The target is 7,8-dihydroneopterin aldolase from Bacteria candidate phyla.

Target sequence: MADKLLLEDVRFYGQHGLTKAEQTVGAWFSVDAELALDLGPAALSDDLGAAVDYGAVARRIVEIGTGQRVNLIERLAGLMADALLREFPAQEVRVRVRKLTPPLHGLVGTPAVELVRRRR

Starting binder: KTAMERAFDPILERFIESAKGDNIEELKEVYNVALGNYRETARALKEGSPILSPKEKGELRLMLELYAARMRVAKQFIKEKEAAQQ

Backbone model:
Amino acid sequence: MADKLLLEDVRFYGQHGLTKAEQTVGAWFSVDAELALDLGPAALSDDLGAAVDYGAVARRIVEIGTGQRVNLIERLAGLMADALLREFPAQEVRVRVRKLTPPLHGLVGTPAVELVRRRR
Amino acid sequence: KTAMERAFDPILERFIESAKGDNIEELKEVYNVALGNYRETARALKEGSPILSPKEKGELRLMLELYAARMRVAKQFIKEKEAAQQ
């Protein structure tokens, strides 16, 4: 499917990491999400009922990122991608999670993972 | 208030709750992680200054405040636990 809903740079502060001290201190995270959706009905009708609520998508990402403590950003990306695929009418979900320390996009190399989940 | 400014107090509260139960050695490690992050954030602010937007600079300053607060809290907890051992 070519149509996508895009969210870029959804930020939250999360207590994730491999060591107890790292988790206690925490870090900022930045998430990009792409939801493969049929946008035709909303684009045609201008009807809010035909659109996926991108605010709800963003809130769900933040809820997952702040509601638990995990060791790996791969786990975080998996939880987000699975939840978005399950809870929104997307054929495919792509999630990229970046750990920001410091929280400057593009000035310092940051570890990131990108994960894709698809419906059959 | 920005989303980051709104998050300041809850982040510090969660840090305090997480660190409160740590022993002295764990708290020293927490302090060192916070100090490292503070130093990297300060470097990014200084070196990025010519190309950073006002919003980006504000975000870095908030991060400096958060890491500094964590360092202060960790140091106070160490002091209290050392005093309790005496």

All structures and binding effects described here are computed predictions, not measurements.

## Trial 1

Problem: The starting binder is the first parent, the design to beat. How does it respond to p.Ser18Pro + p.Ala44Phe + p.Leu52Glu?

Solution: It becomes a poorer predicted binder, with no reliable pose. In the parent, Ser18 hydrogen-bonds to target Gln15 and Arg69, while Ala44 and Leu52 meet target Leu104 and Leu107. Proline removes the hydroxyl and may distort helix 1, though any of the mutations could be responsible.

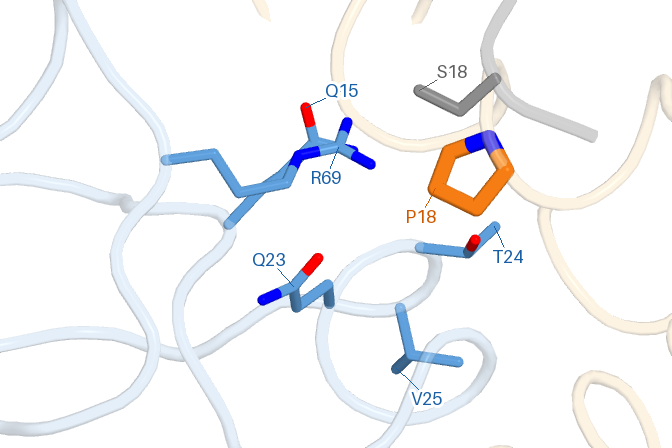
Mutation p.Ser18Pro overlaid on the parent's pose near target Gln15 and Arg69, with the old side chain gray, the new orange and target residues blue. These views use one predicted model apiece and draw its polar contacts as dashes; the description keeps to bonds found in a majority of the models.

## Trial 2

Problem: What follows from p.Glu29Met + p.Ala44Val in helix 2?

Solution: A poorer predicted binder results, its placement uncertain. Branched valine may suit the helix less than alanine beside target Leu104, but losing the binder's Glu29 charge could also matter.

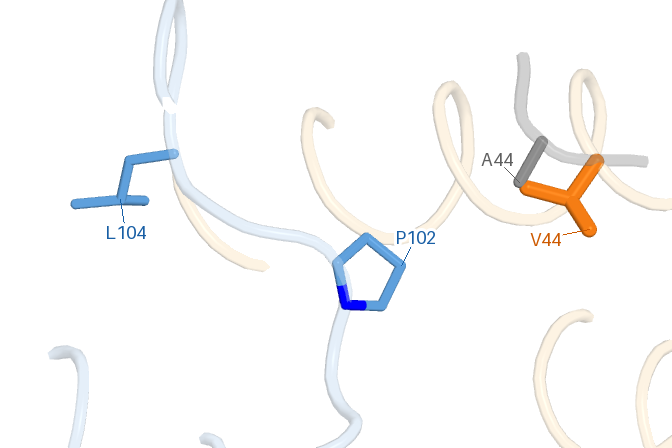
Mutation p.Ala44Val beside target Pro102 and Leu104.

## Trial 3

Problem: What does p.Thr41Ile do in helix 2?

Solution: It gives a far better predicted binder, which becomes the parent. Both side chains only graze target Pro102, so contacts leave the gain unexplained. Isoleucine may favor the helix and this nonpolar neighbor.

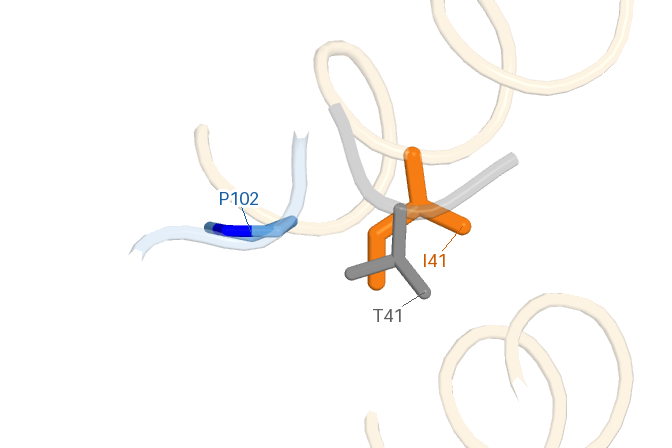
Mutation p.Thr41Ile beside target Pro102.

## Trial 4

Problem: How does p.Glu29Val fare?

Solution: The variant is a far poorer predicted binder and cannot be placed reliably. The parent's Glu29 hardly reaches target Ala21, so its charge or helix preference may matter more than that contact.

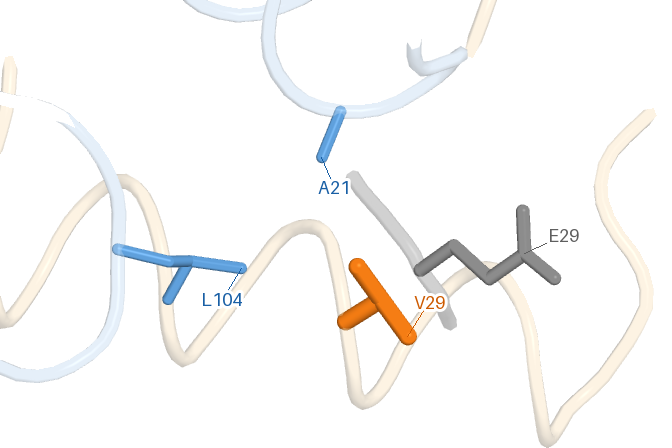
Mutation p.Glu29Val with target Ala21 and Leu104.

## Trial 5

Problem: What comes of p.Ile11Trp + p.Phe15Asn + p.Ile51Tyr?

Solution: This is a much poorer predicted binder, without a dependable pose. In the parent's helix 1, Ile11 rests against target Tyr13 and Trp28, and Phe15 against target Thr24 and Val25. Tryptophan may crowd this patch while asparagine covers too little. The binder's loop residue Ile51 has no lasting contact to lose.

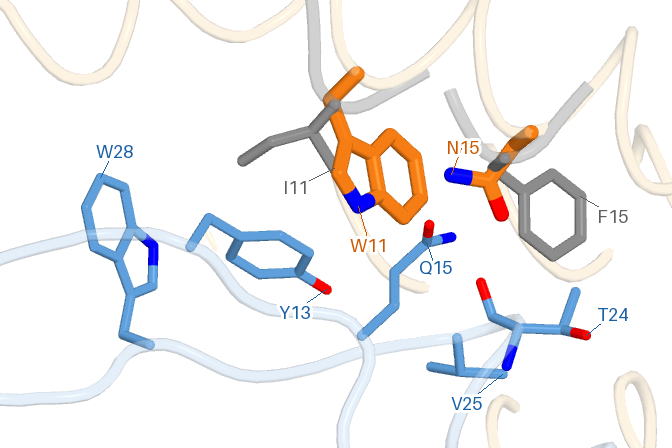
Mutations p.Ile11Trp + p.Phe15Asn overlaid on the parent's pose near target Tyr13, Val25 and Trp28.

## Trial 6

Problem: What is the effect of p.Val30Leu + p.Asn37Met + p.Ile51Asn?

Solution: They make a far poorer predicted binder of uncertain orientation. The parent's Val30 fits against target Ala21 and Thr24, and its Asn37 skims target Val25 and Pro102. Longer side chains might hold helix 2 away.

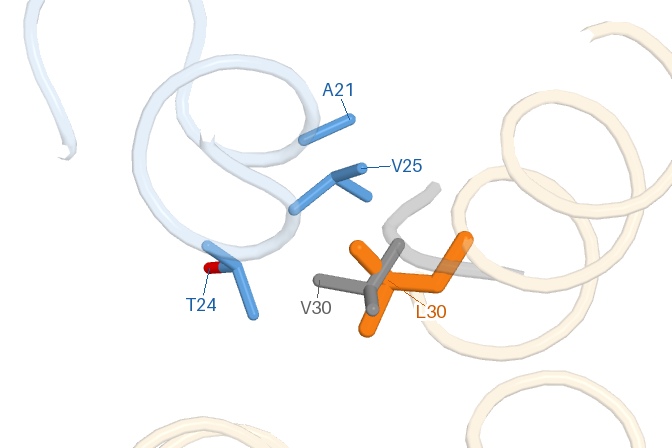
Mutation p.Val30Leu with target Ala21, Thr24 and Val25.

## Trial 7

Problem: How does p.Phe15Tyr + p.Asn37Ile + p.Glu56Tyr compare with the parent?

Solution: It is a much poorer predicted binder, and no trustworthy pose shows why. Binder position 15 adds a hydroxyl where phenylalanine covers target Thr24 and Val25, position 37 loses its amide, and position 56, without a stable target partner in the parent, loses its charge.

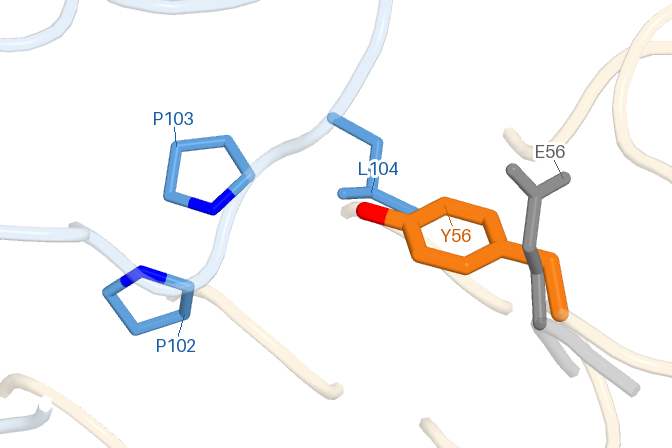
Mutation p.Glu56Tyr overlaid on the parent's pose near target Pro102, Pro103 and Leu104.

## Trial 8

Problem: What happens with p.Arg14Glu + p.Leu52Val?

Solution: The pair yields a poorer predicted binder. Binder Glu14 meets target Gln15 more fully than arginine does, but shortening the binder's loop residue Leu52 loses its contact with target Leu104. Either that loss or the charge reversal could be responsible.

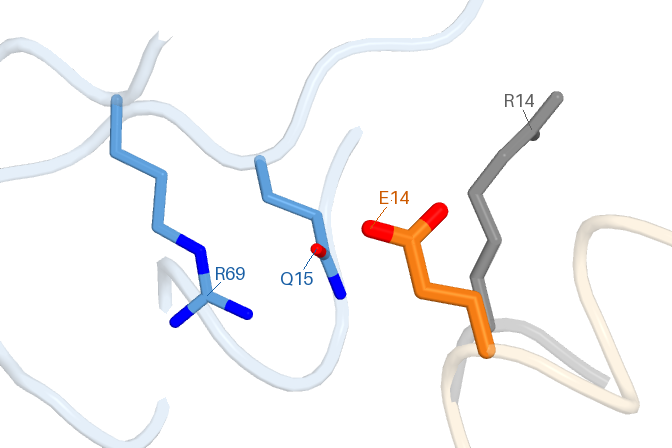
Mutation p.Arg14Glu near target Gln15 and Arg69.

## Trial 9

Problem: Where does p.Arg14Glu + p.Val30Phe + p.Val33Ile lead?

Solution: It leads to a far poorer predicted binder with no settled pose. The parent's two valines lie against target Ala21, Thr24 and Val25, where extra bulk may not fit, although the charge reversal clouds that reading.

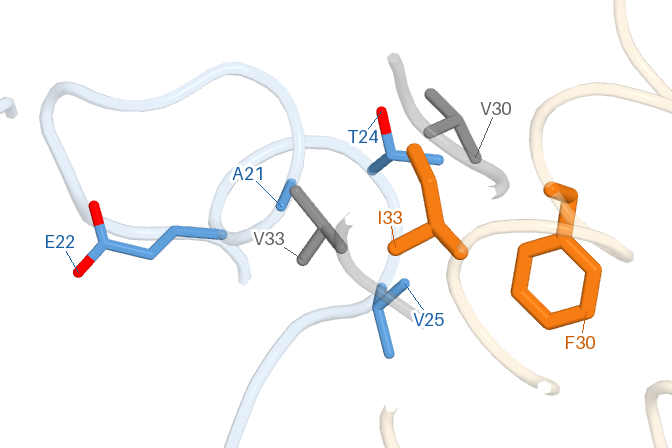
Mutations p.Val30Phe + p.Val33Ile with target Ala21, Thr24 and Val25.

## Trial 10

Problem: What does p.Glu29Asp change?

Solution: The design becomes a poorer predicted binder. Light contact with target Ala21 persists, and binder Arg14 even gains a hydrogen bond to the backbone of target Tyr13. The contacts do not explain the decline.

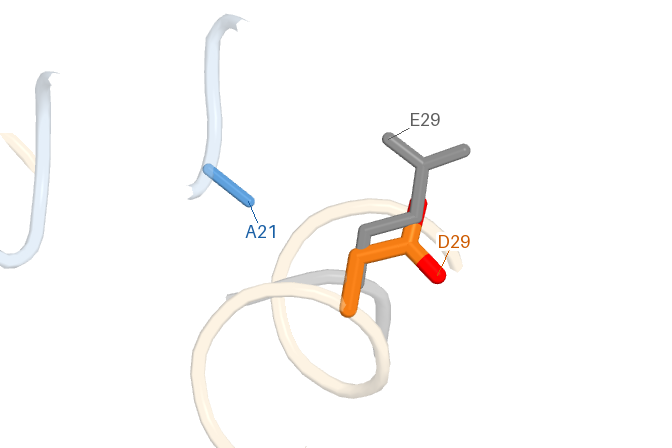
Mutation p.Glu29Asp beside target Ala21.

## Trial 11

Problem: How does p.Ala3Gln + p.Ser18Asp + p.Ile41Tyr fare?

Solution: A far better predicted binder emerges and becomes the parent. Unlike alanine, binder Gln3 hydrogen-bonds to the backbone of target Arg11 and leans on target Trp28, which binder Met63 now also reaches. Binder Asp18 keeps the hydrogen bond to target Gln15, and its negative charge makes a salt bridge with target Arg69. Binder Tyr41 settles against target Pro102, a common pairing of aromatic ring and proline. No mutation can be credited alone.

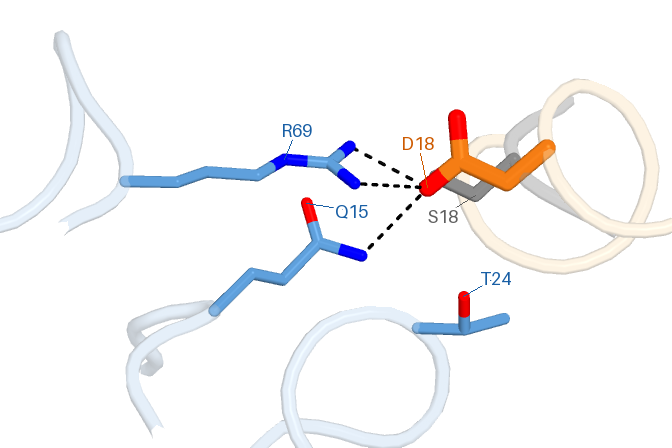
Mutation p.Ser18Asp with target Gln15, Thr24 and Arg69.

## Trial 12

Problem: What results from p.Gln3Met + p.Val33Trp + p.Arg70Thr?

Solution: The variant is a far poorer predicted binder, and its pose shifts. Binder Met3 loses glutamine's contacts, and Thr70 in helix 3 loses arginine's hydrogen bonds to target Tyr13 and the Val25 backbone. Binder Trp33 keeps valine's partners, but its bulk may drive the shift. Despite new contacts elsewhere, binder Phe15 leaves target Val25 and binder Asp18 loses its bond to target Gln15.

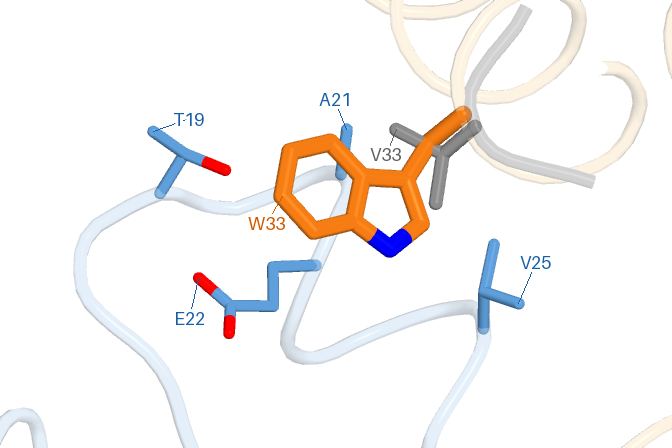
Mutation p.Val33Trp with target Ala21, Glu22 and Val25.

## Trial 13

Problem: What does p.Arg14Gln do in helix 1?

Solution: It produces a much poorer predicted binder. In this parent, arginine lies against target Gln15, whereas the shorter glutamine only brushes target Gln15 and Arg69. Reduced packing may contribute.

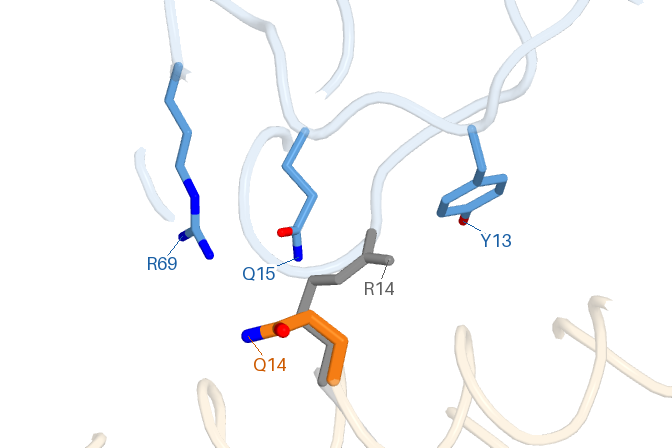
Mutation p.Arg14Gln near target Tyr13, Gln15 and Arg69.

## Trial 14

Problem: How does the current parent respond to p.Glu29Asp?

Solution: The variant is a comparable predicted binder and is not kept. Either acid just grazes target Ala21. Comparison with Trial 10 suggests that a mutation's cost depends on the surrounding design.

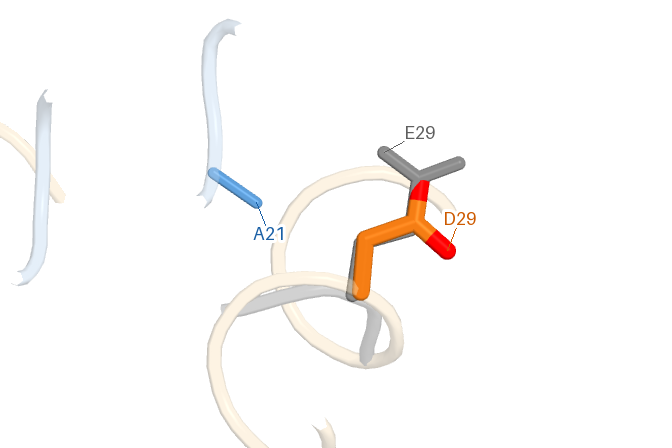
Mutation p.Glu29Asp next to target Ala21.

## Trial 15

Problem: What follows from p.Ile11Asp + p.Phe15Tyr + p.Tyr41Phe?

Solution: The outcome is a far poorer predicted binder. Both aromatic positions keep their partners, and binder Asp11 gains a hydrogen bond to target Gln15. However, binder positions 3, 4 and 11 all lose target Trp28, and the bond to target Arg11 disappears. A charge beside this aromatic patch plausibly unsettles helix 1.

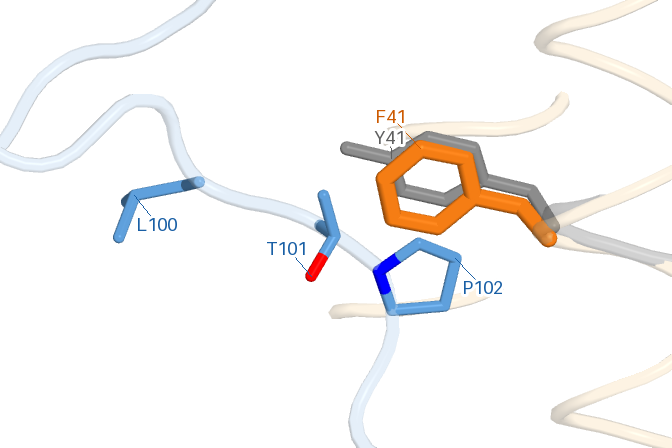
Mutation p.Tyr41Phe with target Leu100, Thr101 and Pro102.

## Trial 16

Problem: What is the effect of p.Arg14Gln + p.Arg70Met?

Solution: Together they give a better predicted binder, the new parent. Binder Gln14 again makes only glancing contact, while Met70 trades arginine's hydrogen bonds for nonpolar packing against target Val25. Only Met70 distinguishes this variant from Trial 13, so it earns the credit in this background. Methionine may cover the valine without the cost of burying a charge, and with a reach that threonine lacks.

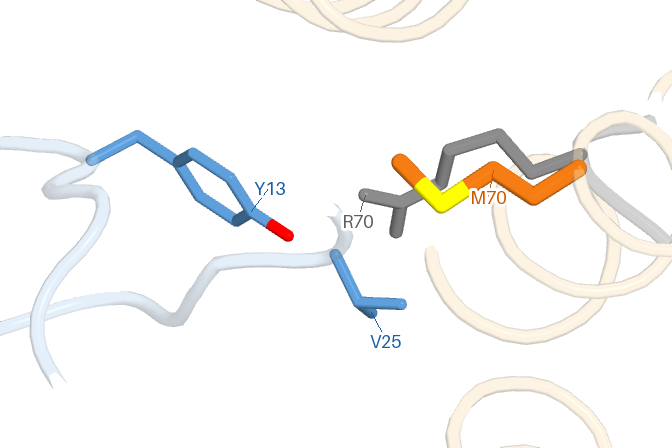
Mutation p.Arg70Met with target Tyr13 and Val25.

## Trial 17

Problem: What does the loop mutation p.Asp22Pro do?

Solution: It leaves a roughly equivalent predicted binder, and the parent stays. Binder positions 22 and 26 both lose their salt bridges to target Lys20, suggesting that these pairs add little or that proline's rigidity compensates.

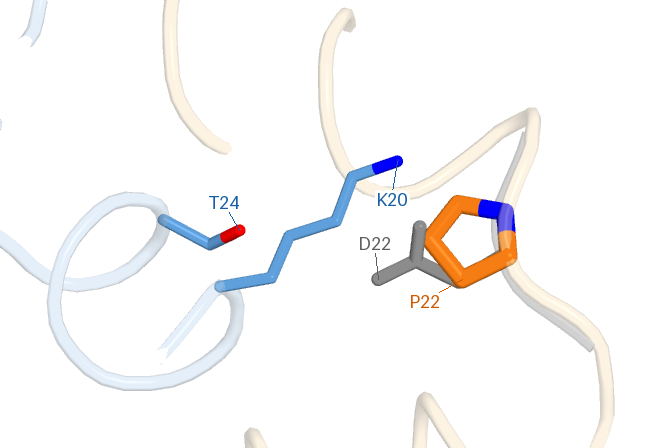
Mutation p.Asp22Pro near target Lys20 and Thr24.

## Trial 18

Problem: How does p.Ile11Ser compare with the parent?

Solution: It is a poorer predicted binder. Serine still touches target Tyr13, but binder Gln3 slips off target Trp28. Isoleucine's larger nonpolar surface probably seats helix 1 better.

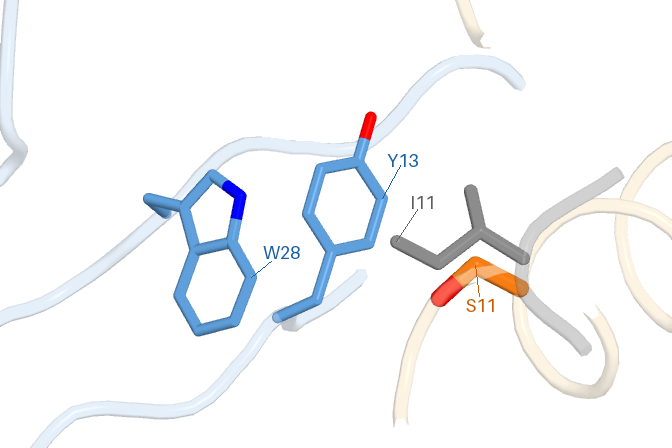
Mutation p.Ile11Ser with target Tyr13 and Trp28.

## What the predictions favor

The best design comes from Trial 16 and carries p.Ala3Gln + p.Arg14Gln + p.Ser18Asp + p.Thr41Tyr + p.Arg70Met. It is a far better predicted binder than the start, with a confidently modelled interface.

Final binder: KTQMERAFDPILEQFIEDAKGDNIEELKEVYNVALGNYREYARALKEGSPILSPKEKGELRLMLELYAAMMRVAKQFIKEKEAAQQ

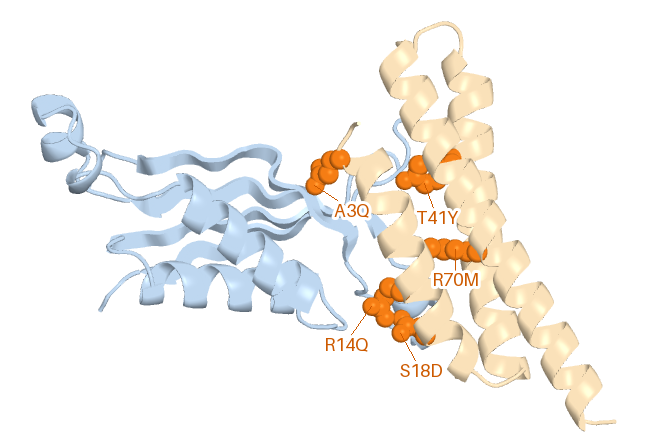
The final complex, with the target pale blue, the binder pale orange and side chains that differ from the start as orange spheres.

The predictions favor nonpolar cover for target Tyr13 and Trp28, from binder Met4, Ala7, Ile11, Met63 and Leu66, and for target Ala21, Thr24 and Val25, from binder Phe15, Val30, Val33, Tyr67 and Met70. Around this core, they favor three binder residues introduced together: Gln3 to hydrogen-bond with the backbone of target Arg11, acidic Asp18 for target Gln15 and Arg69, and aromatic Tyr41 for target Pro102.

They disfavor serine at binder position 11, valine in place of Glu29, and Gln14 without Met70. Extra bulk at binder positions 30, 33 and 44 and replacements of Phe15 also look unfavorable, though that evidence comes only from combined mutations.